The target was an FBD domain-containing protein from the grasses (Poaceae), and the sequence used may represent a single domain of it.

Target sequence: MLKLSELLGKTAISNLHLNFRCEKIWVKPEGRKQLLPVFRKLSFVNLFNISEEYDLNWTMFILQGAPTLKELCITVRDHLCEMTKGKRRYMHEFSEEKDKGLEWEPSALDFNHHSLAELCIYGFRAQDKFVRYARNIMEAAVNLVAVNLYKNPGCEKCKRRLPSGWTLTEMLLIRDKISKGMSSNVGVRFPS

Starting minibinder, 63 residues: LRLLKDIVAAAQAEAERLSPDLDIVLPADLVAERNARGEAVVDPEDFEISFLNRRTGEQRPAN

This is the structural model for those sequences.
Amino acid sequence: MLKLSELLGKTAISNLHLNFRCEKIWVKPEGRKQLLPVFRKLSFVNLFNISEEYDLNWTMFILQGAPTLKELCITVRDHLCEMTKGKRRYMHEFSEEKDKGLEWEPSALDFNHHSLAELCIYGFRAQDKFVRYARNIMEAAVNLVAVNLYKNPGCEKCKRRLPSGWTLTEMLLIRDKISKGMSSNVGVRFPS
Amino acid sequence: LRLLKDIVAAAQAEAERLSPDLDIVLPADLVAERNARGEAVVDPEDFEISFLNRRTGEQRPAN
């Protein structure tokens, strides 16, 4: 398991970009004390090419370690074509390992995050785990302004066409699922 | 061969020297796997660290 605090050293960073290439997530959840030296000035996090098979709740440990974080962007991929071209991985199937790779207990949701203003999810689908994740962020991020949901960005290498924008039915269903029982003023948005 | 953390630090320093608008993009899958195997020294050519220009969105290899 990778400790980000060890990889990034002691110098505080403002922006973090991690490419997961739809592979196994090896990142070890760390506590605030371990992360604060590196993350104390962190304002933007971009986590991209995460396989849709993964739960996203593990990313909550980043919020705990980054009190000044303003924006979190996550890109979820629905297929593996680019990752099957990875030259350094064995060809073993990843589904079983991905399901067990990252555990982050929901009880850590008892914390408040005061700086996070925007959550962006590319490749969002109305699956229970993604709806629950958005709700978990909305509960923790007391000053959250918007949750921006994008359809899958597509893949030119697979010649996969981008889907059309969100339908009205999709937007109403997703907004209802995310906002049900919430008293938050957070905007659930569907940018094009 | 170089220590993984030193490769990351060097890429960050180079991005800062080239432009205040450049960030590095880490291949977290490869970095995490090698670190989990206890590999202290790696070949820098095995990592595809990229520079990302925050103003333009352009991304190019760091090497």

The binding site combined a target strand, N15 to N19, and the nearby F48 with a helical segment, E6 to L8, and the surrounding loops. In the starting design, the binder's first strand paired with the target strand through backbone hydrogen bonds, while its first helix rested against target L7. All structures and binding outcomes described here were computed, and none was measured in an assay. Each variant was made from, and compared with, the best design so far.

## Variant 1: V25->H

Binder V25, in the first strand, lay against target H17 and F48. With histidine in its place, predicted affinity fell. No reliable bound arrangement emerged, but a polar ring may have been a poor substitute for a compact, nonpolar side chain.

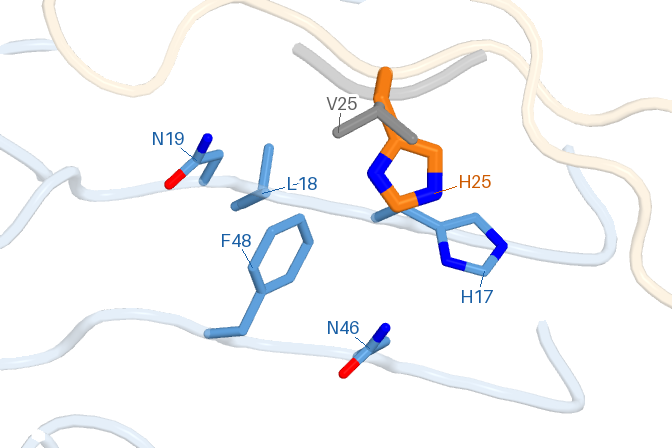
V25->H laid onto the earlier pose, with the old side chain in gray, the new one in orange and target residues including H17 and F48 in blue. These views use one predicted model apiece and draw its polar contacts as dashes; the discussion ignores those that don't recur across predictions.

## Variant 2: N35->V

N35, in the binder's second strand, only grazed target M1, L2 and K3. The valine variant was predicted to bind more weakly and could not be placed with confidence. Such marginal contacts did not explain the loss.

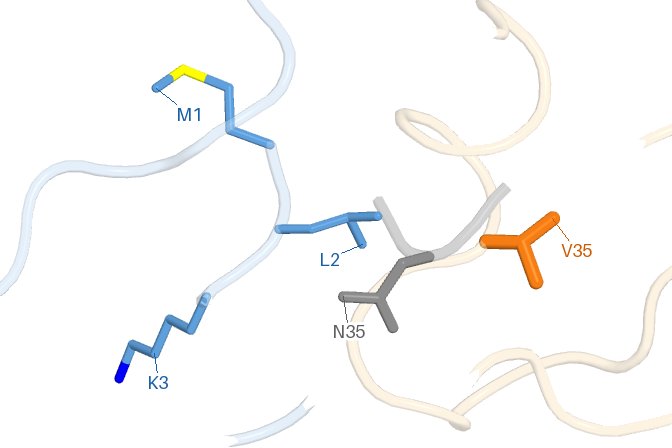
N35->V beside target M1, L2 and K3.

## Variant 3: L26->R

Binder L26 nestled against target L7 and L18, and its backbone hydrogen-bonded to H17 and N19. Mutation to arginine was predicted to be strongly deleterious. The complex was left uncertain, probably because a charge in this hydrophobic patch was costly and disturbed the strand pairing.

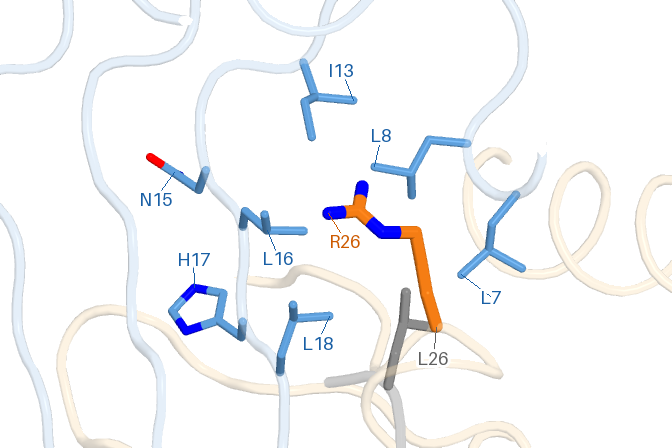
L26->R laid onto the earlier pose, among target residues including L7, H17 and L18.

## Variant 4: V25->Y

Tyrosine was next to replace binder V25 against target H17 and F48. Predicted affinity fell sharply, and no dependable model of the complex resulted. The large ring may not have fitted beside the paired strands.

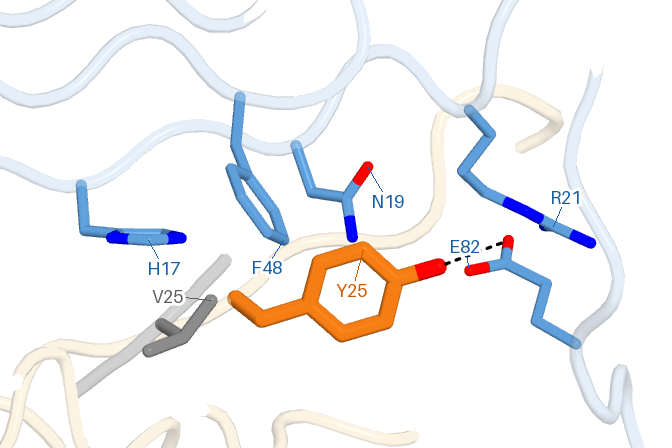
V25->Y with target H17, N19, R21, F48 and E82.

## Variant 5: K5->S

K5, in the binder's first helix, made only glancing contact with target E6 and L7. With serine there, the design was predicted to bind far more tightly, and the mutation was carried forward.

S5 itself merely brushed target E6 through G9, but the binder shifted on the target. Binder L4 gained contact with target L2 and binder I24 with target I13, while binder A32 left target L2. The benefit was probably indirect, with the shorter side chain allowing the binder to settle differently.

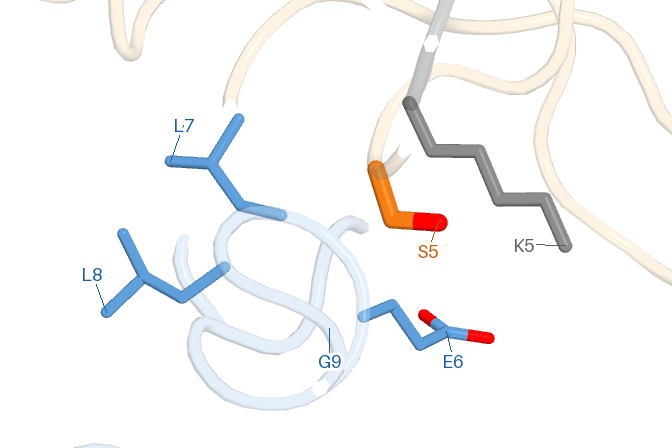
K5->S alongside target E6, L7, L8 and G9.

## Variant 6: R34->M

In the design now carrying S5, R34 of the second strand formed a salt bridge with target E6. Substituting methionine caused a large fall in predicted affinity. M34 met target L2 and binder A28 reached target R21, but binder I24 and D29 lost their packing with target I13 and E23, respectively. The new contacts apparently could not make up for these losses and the missing charge pair.

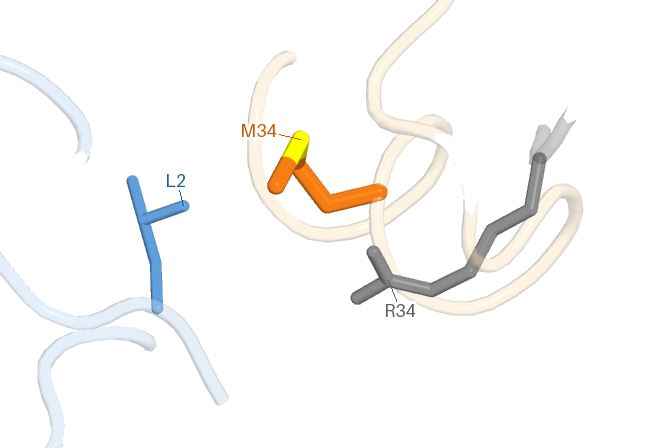
R34->M near target L2, with the old binder laid onto the new pose.

## Variant 7: L4->D

L4, in the binder's first helix, sat against target L2 and L7. The aspartate variant was predicted to bind much more weakly, and its position was unresolved. Burying a carboxylate between leucines would probably strip it of water without offering a polar partner.

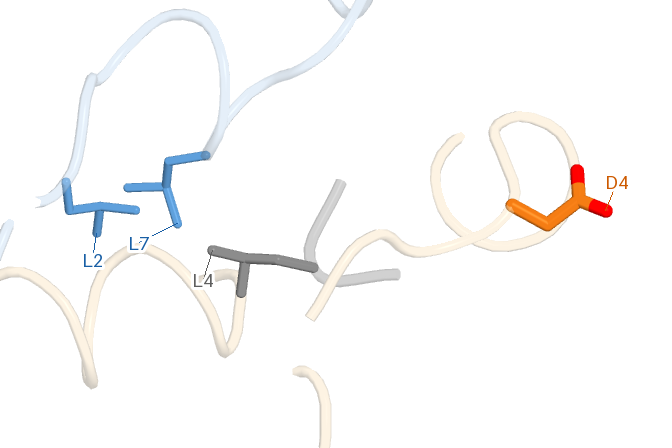
L4->D laid onto the earlier pose, next to target L2 and L7.

## Variant 8: V25->T

This mutation exchanged a methyl group of binder V25, the neighbor of target H17 and F48, for a hydroxyl. It was predicted to be highly deleterious and gave no trustworthy complex. Since threonine closely matches valine in shape, the result suggested that nonpolar character mattered here even when size was preserved.

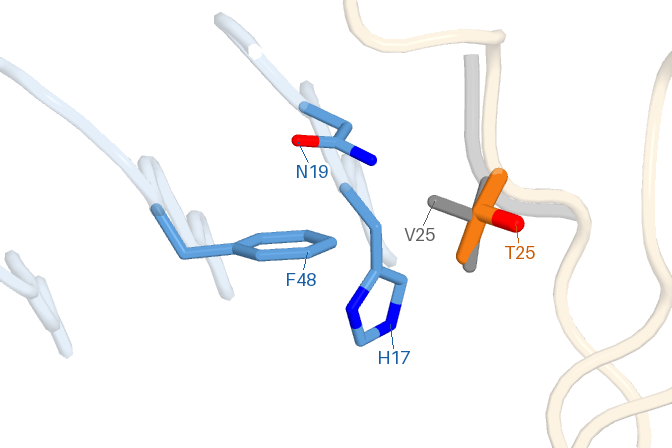
V25->T laid onto the earlier pose, with target H17, N19 and F48.

## Variant 9: R34->L

Leucine replaced binder R34, the salt-bridge partner of target E6. Predicted affinity fell steeply. L34 made no stable contact with the target, and the binder moved, bringing its E33 against target F94 and parting its I24 from target I13. As with methionine, loss of the charge pair was a likely cause.

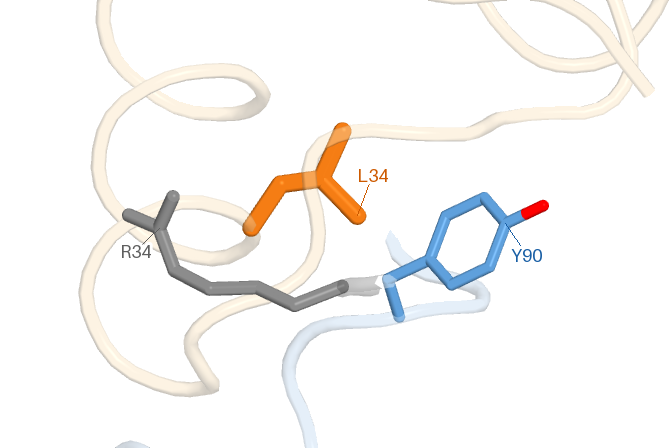
R34->L and target Y90, with the old binder laid onto the new pose.

## Variant 10: D23->Q

D23, in the binder's first strand, lay against target N15 and H17 and hydrogen-bonded to them. With glutamine, the design was predicted to bind far more weakly and had no well-defined placement. The longer, neutral side chain may have been unable to reproduce the hydrogen-bond geometry.

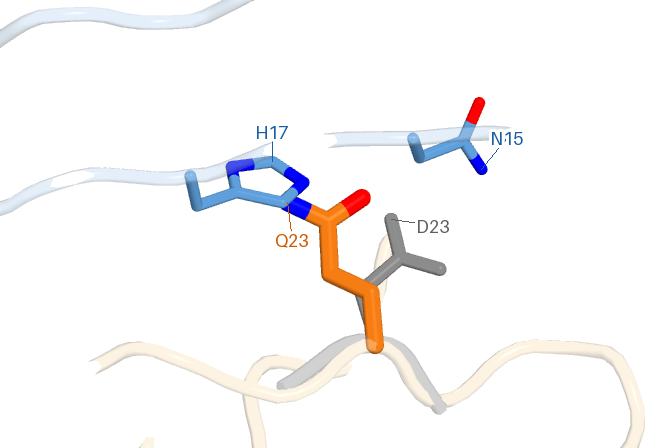
D23->Q laid onto the earlier pose, beside target N15 and H17.

## Variant 11: L52->Y

From the binder's fourth strand, L52 leaned on target H17. Tyrosine at this position was predicted to be strongly deleterious. Y52 still touched H17, but binder I24 lost target I13, suggesting that the bulkier ring was accommodated at the expense of packing nearby.

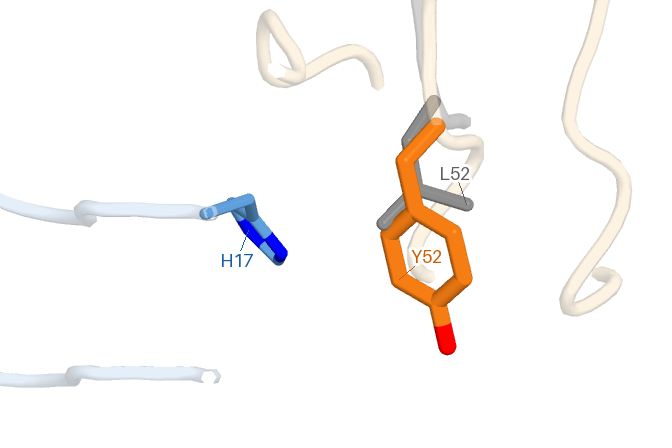
L52->Y with target H17.

## Variant 12: V31->P

Binder loop residue V31 had contacted target L2 and L7 in the starting design, but in the best design so far it only skimmed target W26. Predicted affinity rose with proline, which was retained alongside S5. P31 packed against W26. Proline rings often sit favorably on aromatic side chains, and the restricted backbone may also have steadied the loop.

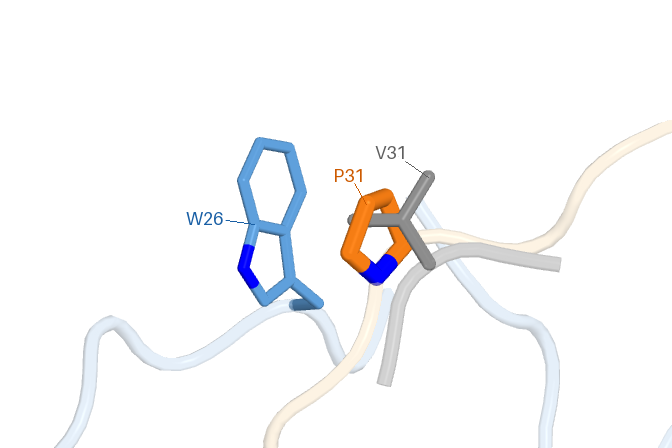
V31->P with target W26.

## Variant 13: R34->E

In the design carrying S5 and P31, binder R34 paired with target E6 and also hydrogen-bonded to the backbone of target M1. Reversing its charge brought a large fall in predicted affinity. E34 found no lasting partner, and binder Q12 and I24 lost their contacts with target T11 and I13, respectively. Repulsion from E6 may have contributed, although the neutral replacements suggested that losing arginine was damaging in itself.

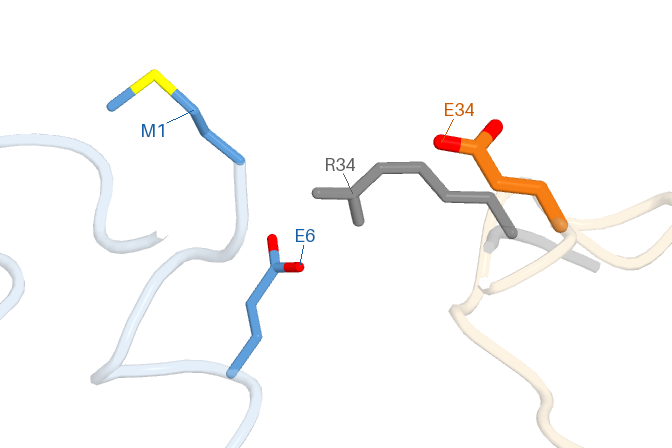
R34->E with target M1 and E6.

## Variant 14: A9->M

A9, in the binder's first helix, was just within reach of target T11. The methionine variant was predicted to bind much more weakly. M9 formed no persistent target contact, and binder Q12 and I24 again separated from target T11 and I13. Binder D29 moved away from the like-charged target E23, but any relief was apparently outweighed, perhaps because the added bulk altered how the helix sat.

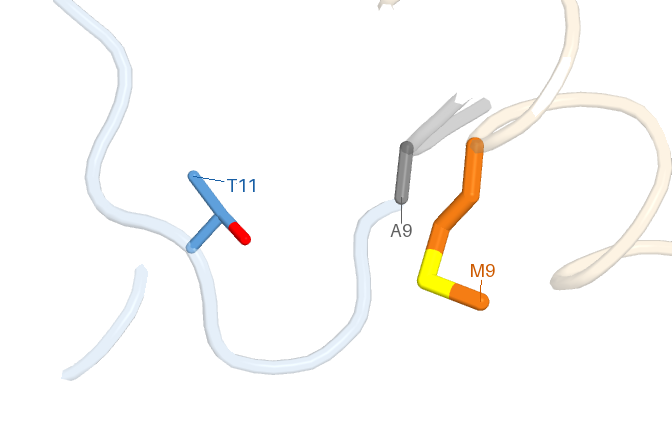
A9->M with target T11.

## Variant 15: P31->R

Binder P31, resting on target W26, was changed to arginine. The mutation was predicted to be roughly neutral, and proline was kept. R31 also lay against W26, which suggested that engaging the tryptophan mattered more than the rigidity peculiar to proline.

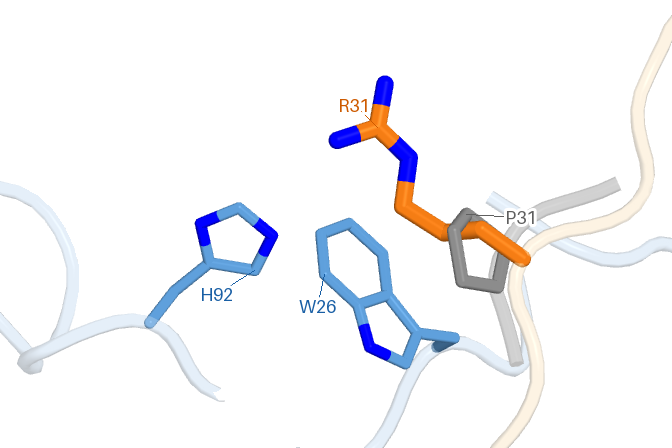
P31->R with target W26 and H92.

## The resulting design and its interface

The best design overall carried K5->S + V31->P. It was predicted to bind far more tightly than the starting design, and its interface was modelled with confidence.

Final sequence: LRLLSDIVAAAQAEAERLSPDLDIVLPADLPAERNARGEAVVDPEDFEISFLNRRTGEQRPAN

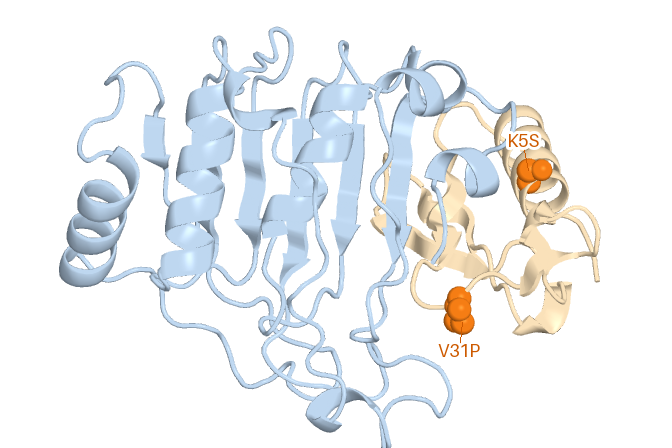
The whole final complex, with the target in pale blue, the binder in pale orange and the side chains introduced by K5->S + V31->P as orange spheres.

The predictions favored a binder strand paired to target H17 and N19 through the backbones of L26 and A28, with hydrophobic side chains around it. Binder L4, V8 and L26 covered the patch formed by target L2, L7, L8 and L18, joined by binder F47 at L7. Against target H17 and F48, binder position 25 was best served by the small, nonpolar valine, and leucine was preferred to tyrosine at position 52.

Among the polar contacts, the models favored aspartate at binder position 23 for target N15 and H17, and arginine at position 34 for target E6 and the M1 backbone. Salt bridges from binder D29 to target R21 and from binder E48 to target K87 were also present, but were not probed by mutation. A small serine suited binder position 5, while position 31 accepted either proline or arginine against target W26.

The changes to avoid in the binder, according to the predictions, were charge at positions 4 and 26, polarity or bulk at 25, larger side chains at 9, 23 and 52, valine at 35, and hydrophobic or acidic replacements for R34.